The target is an antibiotic biosynthesis monooxygenase from Alphaproteobacteria.

Target sequence: MSKHALFLHHRTKPGARDAVQQVWQKHMQPAIEANEGHEVYVYSFGIGPDTICAFQVYGSAEDANAFLKIPAYLAYELEVAPLLDGPPHVEVLRPQWIKGKSFAQPGPVKL

Starting binder: GEEHEEELSEEEEEAYENYIIMRIAAASLLRQIFSENPGMSKEELRKIYERLVKILEELLEAALNQ

A model of the two together, with the target as the first chain:
């Protein structure tokens, strides 16, 4: 078993959290949806007003590295940089056990 | 994809893990550079970031070869 996970906790500039999500939706969401290397991705707003968590599981460390090299990731990082405040808290993790169900998205957009 | 013999050595796994950490640190550095230089263009930021990424790629390749 060689799955790898990332836990990222970002702070946004005051009032910028929706703009950060919009940049993420523009670049990252389509790339993640197309990426076979992502087994789980959870994009969450924190309880604090200017925090975002991204938790993701890759099938391997190589899959995680490959995703960081795609053009969408560069585009995201360049566009989001002025909206974020300081370095994220980051953990690189080796999952030891995972439980999951089939997930429906939380309402499309389906709206 | 399907991978044959996907048993990475511990050293190889650590190299990939370090690369991930360093790429995230490079993104944080980009944020700091922009914060200290708000007039800097997106093209200047992109060039700086691409240079950082190239360095990290070379470090990863060196670690995987050692």

All structures here are computer models, and every effect on binding is predicted from them rather than measured.

What happens with threonine in place of the binder's Tyr19, which lies in the first helix against the target's Asn65, Leu68 and Lys69?

Prediction: The modelled interaction gets much stronger, and this design becomes the reference for the next trial. Thr19 reaches only Asn65, but the binder's Ile20 gains contact with target Ala61 and a backbone hydrogen bond to Asn65. Removing the bulky ring may let the helix settle more snugly.

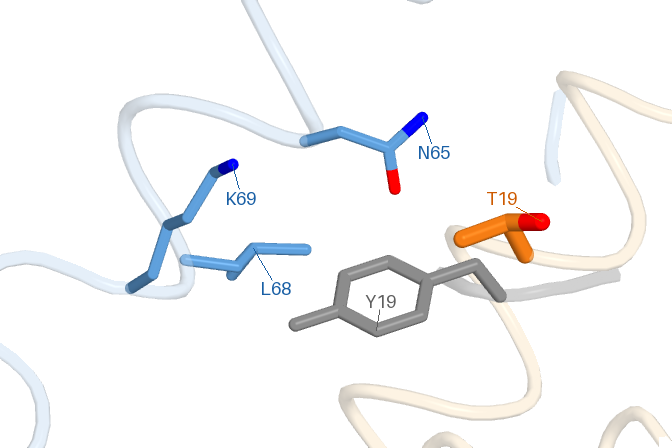
Threonine in place of Tyr19 beside Asn65, Leu68 and Lys69, with the old side chain gray, the new one orange and target residues blue. The close-ups each come from a single predicted structure, whose polar contacts are dashed; a bond that most other predictions lack is treated as absent in the text.

What about valine in place of Lys42, a residue of the binder's second helix with no steady target contact?

Prediction: This is expected to be a weaker binder. Val42 only grazes the target's Leu78, and the binder's Phe34 loses its contact there. A β-branched side chain, less suited to a helix, may disturb the local packing.

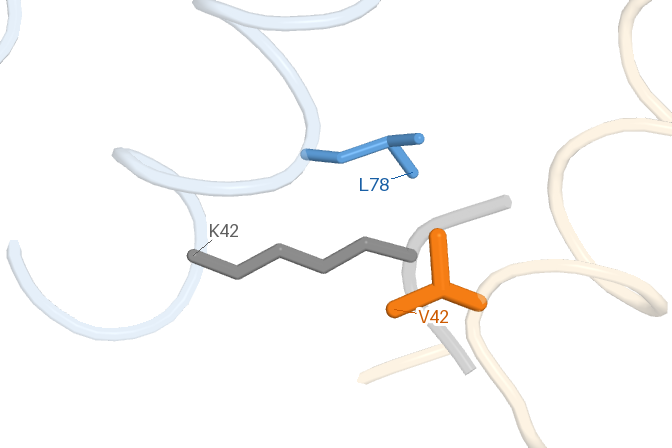
Valine in place of Lys42 near target Leu78, with the old binder overlaid on the new pose.

Phe34, in the binder's first helix, rests against the target's Leu78. How does isoleucine fare in its place?

Prediction: The substitution is computed to be unfavorable. Ile34 gives up Leu78 and merely brushes target Ala81. It is still hydrophobic, but probably lacks the ring's reach.

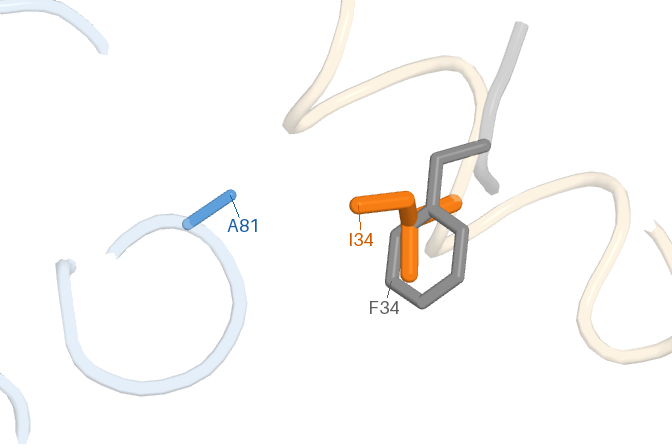
Isoleucine in place of Phe34 near target Ala81, with the old binder overlaid on the new pose.

The binder's Arg31 forms a salt bridge with the target's Glu77, touches Ala81 and hydrogen-bonds to the backbone of Gly86. What does phenylalanine do in its place?

Prediction: A much weaker binder is expected. Phe31 lies against target Leu74, Glu77 and Leu78, but can supply neither a charge nor a hydrogen bond donor. The new packing apparently cannot repay those losses.

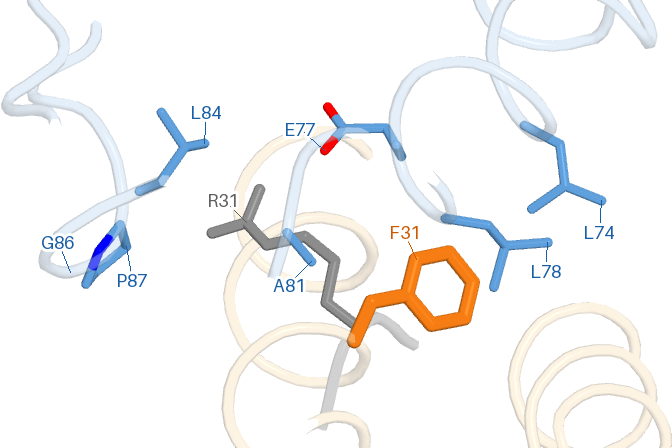
Phenylalanine in place of Arg31, with target residues including Leu74, Glu77, Leu78 and Gly86.

Suppose alanine stands in place of the binder's Glu17, which hydrogen-bonds to the target's His4, touches Val92 and pairs with Arg94. What follows?

Prediction: The modelled interaction gets weaker. Ala17 keeps only the Val92 contact, probably because a methyl group has nothing to offer the polar His4 and positively charged Arg94.

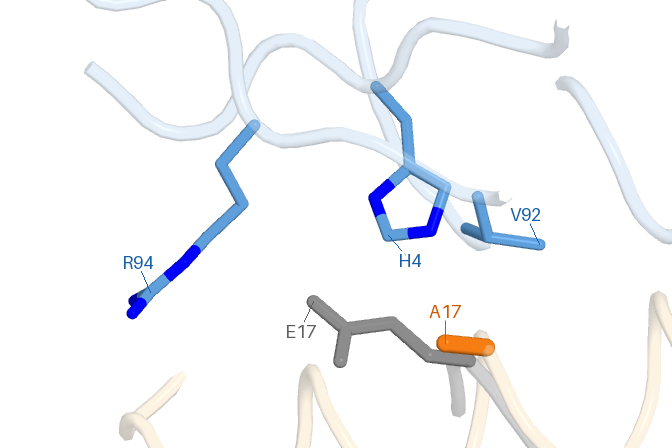
Alanine in place of Glu17, with target His4, Val92 and Arg94.

The binder's Tyr16 meets the target's Ala61 and bonds through its own backbone to Asn65. What comes of phenylalanine in its place?

Prediction: The substitution is predicted to be harmless, with no clear gain, so the reference stands. Phe16 preserves both interactions and also touches target Glu62, suggesting that the hydroxyl matters little.

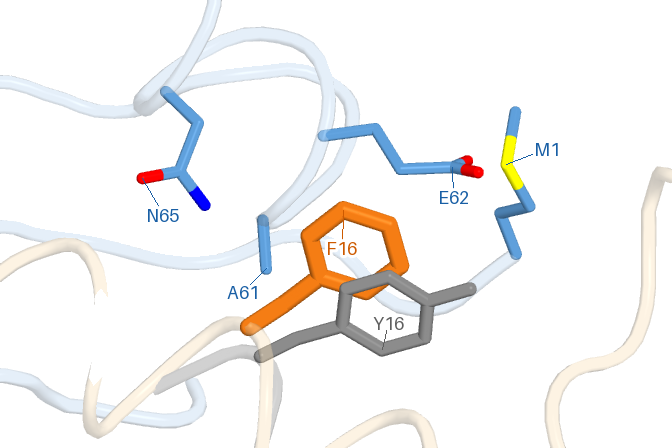
Phenylalanine in place of Tyr16, with target Met1, Ala61, Glu62 and Asn65.

The binder's Ile20 nestles among the target's Leu6, Ala61, Ala64 and Val92, while Glu50, in the second helix, grazes target Lys69. What if threonine goes in place of Ile20 and asparagine in place of Glu50?

Prediction: Together they are computed to be unfavorable. Thr20 touches target Leu6 and Leu68 but loses the backbone bond that Ile20 made to Asn65, and Asn50 has no steady partner. A polar group in a hydrophobic patch is a plausible cost, though this trial cannot separate the two substitutions.

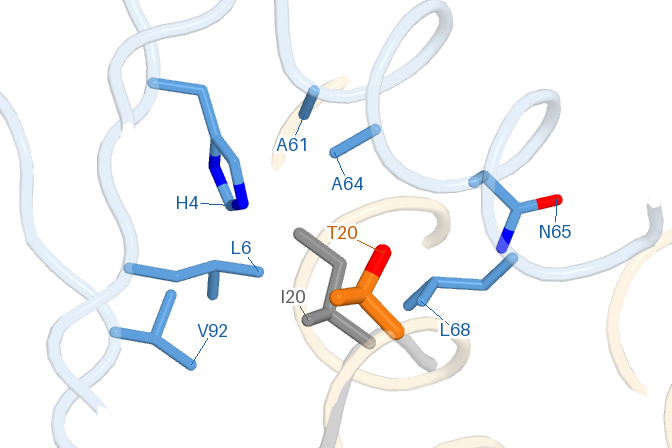
Threonine in place of Ile20, with target residues including Leu6, Ala61, Ala64, Leu68 and Val92.

And lysine alone in place of the binder's Glu50, at the fringe of the target's Lys69?

Prediction: Reversing the charge is predicted to be harmful. Lys50 makes no steady contact, although the binder's Glu57 gains a salt bridge with Lys69. Exchanging an acid for a base near that lysine may be costly, but the contacts do not settle it.

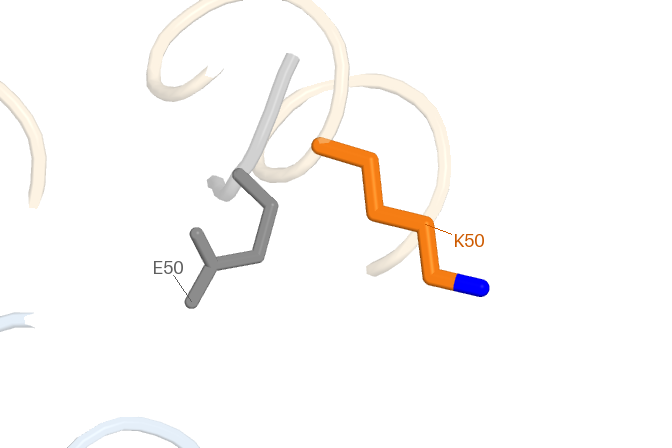
Lysine in place of Glu50, with the old binder overlaid on the new pose and no target residue close enough to draw.

The binder's Glu10 pairs with the target's Arg94, and its Ile21 touches target Val92. What is the effect of aspartate in place of Glu10 together with valine in place of Ile21?

Prediction: The result is expected to be a weaker binder. Asp10 loses the salt bridge, and Val21 scarcely reaches Val92. Each side chain is a carbon shorter, and either shortfall could be responsible.

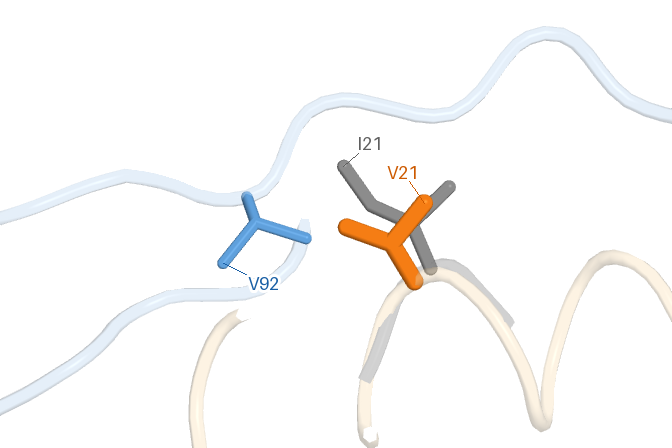
Valine in place of Ile21 beside target Val92.

What of aspartate in place of Glu7, a binder loop residue that brushes the target's Met1?

Prediction: The modelled interaction stays about the same, and the reference is kept. Asp7 touches Met1 just as lightly, so length seems unimportant here.

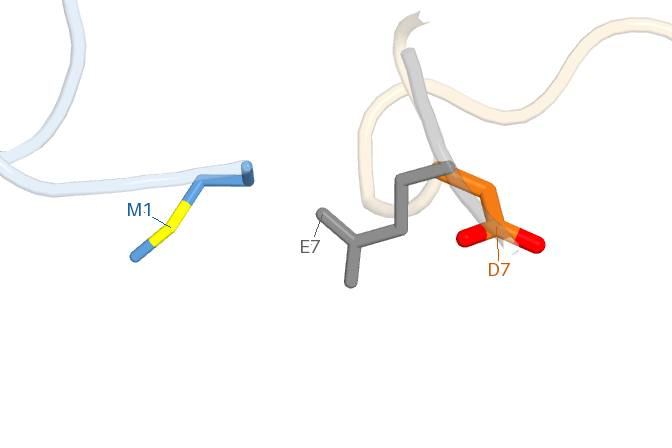
Aspartate in place of Glu7 beside target Met1.

How does the binder respond to tyrosine in place of Phe34, the ring against the target's Leu78?

Prediction: This is expected to be a stronger binder, and it becomes the reference. Tyr34 holds the Leu78 contact that isoleucine lost, consistent with a preference for an aromatic ring. The contacts do not explain why the hydroxyl helps.

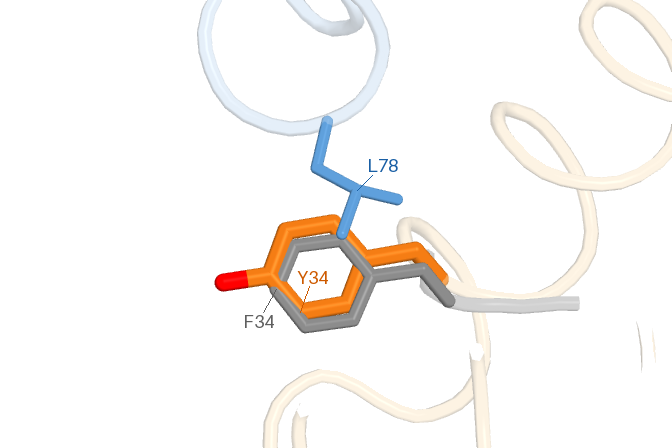
Tyrosine in place of Phe34 beside target Leu78.

The binder's Glu13 hydrogen-bonds to the target's Ser2 and touches His4, while its Ile24 sits against target Leu8, Leu68 and Val90. What happens with glutamine in place of Glu13 and methionine in place of Ile24?

Prediction: The pair is computed to be strongly unfavorable. Gln13 leaves Ser2 and His4 for Arg94, Met24 loses Leu8, and the binder's Glu17 also lets go of His4. Disruption around His4 and looser hydrophobic packing could both contribute.

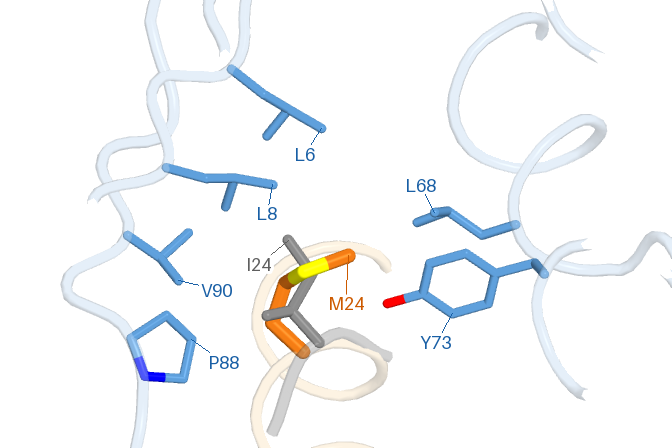
Methionine in place of Ile24, with target residues including Leu8, Leu68 and Val90.

The binder's Ser28 touches the target's Pro87, and its Glu57 has no steady partner in the reference. What about leucine in place of Ser28 with aspartate in place of Glu57?

Prediction: The modelled interaction gets stronger, and both substitutions enter the reference. Leu28 meets target Pro88, Asp57 forms a salt bridge with target Lys69, and the binder's Arg23 gains a hydrogen bond to target Asn65. Leucine suits a proline's nonpolar ring and aspartate complements lysine, but neither can be credited alone.

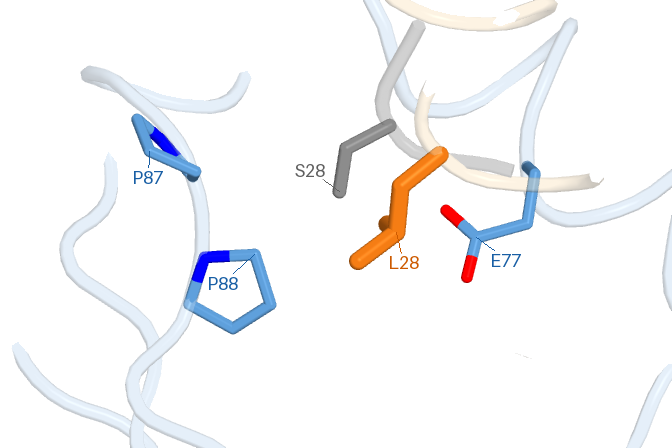
Leucine in place of Ser28, with target Glu77, Pro87 and Pro88.

Arg46, in the binder's second helix, leans on the target's Leu74. What does glutamine do in its place?

Prediction: The substitution is predicted to be helpful and is carried forward. Gln46 keeps Leu74, adds contact with target Pro71 and hydrogen-bonds to that proline's backbone. The shorter side chain probably puts its amide at a suitable distance from the carbonyl.

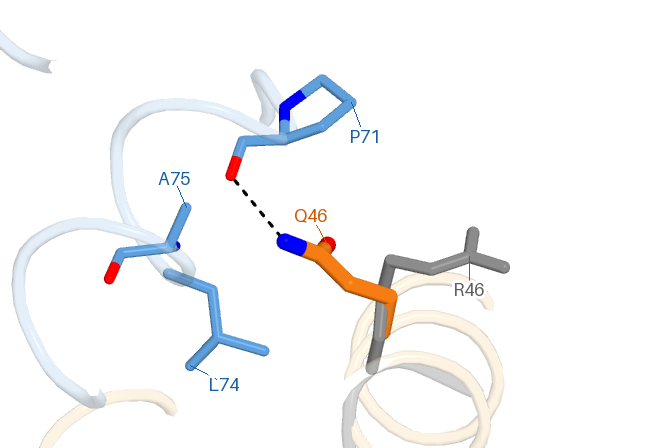
Glutamine in place of Arg46, with target Pro71, Leu74 and Ala75.

What changes with aspartate in place of Glu6, a binder loop residue without steady target contact?

Prediction: The substitution is computed to be neutral, leaving the reference as it is. Asp6 makes a backbone-to-backbone hydrogen bond with the target's Met1, but a bond to a presumably mobile chain end may be worth little.

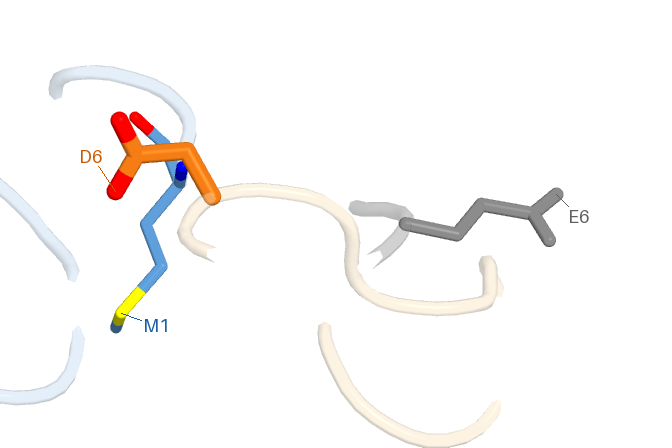
Aspartate in place of Glu6 near target Met1, with the old binder overlaid on the new pose.

The binder's Ile20 now lies among the target's Ala61, Ala64, Leu68 and Val92. How does threonine fare in its place, with no accompanying substitution?

Prediction: The modelled interaction gets much weaker. Thr20 hydrogen-bonds to target His4 and Asn65 and touches Leu6 and Val92, but leaves both alanines and Leu68, while the binder's Glu17 loses its bond to His4. As the earlier paired trial suggested, this site seems to value hydrophobic bulk above new polar bonds.

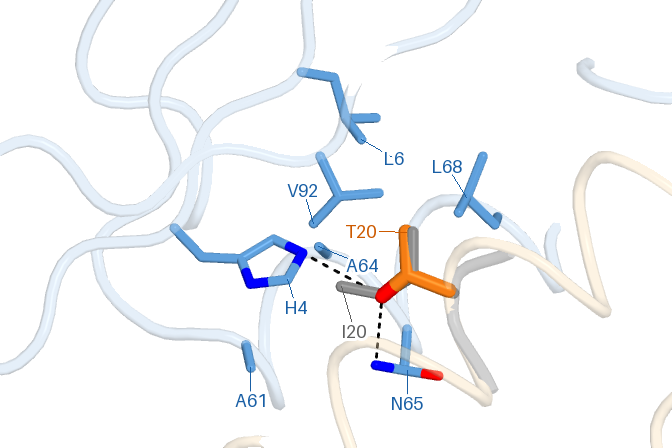
Threonine in place of Ile20, with target residues including His4, Ala61, Ala64, Asn65, Leu68 and Val92.

The best design overall is therefore the reference that gained Gln46, and it also carries Thr19, Leu28, Tyr34 and Asp57. It is expected to be a much stronger binder than the starting design.

Final binder: GEEHEEELSEEEEEAYENTIIMRIAAALLLRQIYSENPGMSKEELQKIYERLVKILDELLEAALNQ

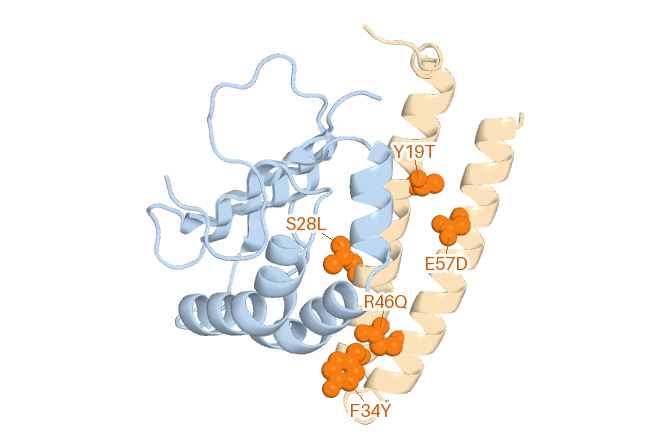
The whole final complex, with the target pale blue, the binder pale orange and side chains that differ from the start as orange spheres.

What, then, does this target want? The predictions favor a first helix with a hydrophobic center: Ile20 against the target's Ala61, Ala64, Leu68 and Val92, a compact threonine at binder position 19, and an aromatic ring at 34, preferably tyrosine, against target Leu78. Charged residues flank that center, with the binder's Glu17 serving His4 and Arg94, and its Arg31 serving Glu77 and the Gly86 backbone. On the second helix, they favor glutamine at 46 for target Pro71.

Evidence from paired substitutions is less certain, but supports keeping the binder's Glu10, Glu13, Ile21 and Ile24 and adopting Leu28 with Asp57. Conservative changes at binder positions 6, 7 and 16 appear tolerated. The predictions argue against tyrosine at 19, threonine at 20, isoleucine at 34, valine at 42, lysine at 50, and nonpolar replacements for the charges at 17 and 31.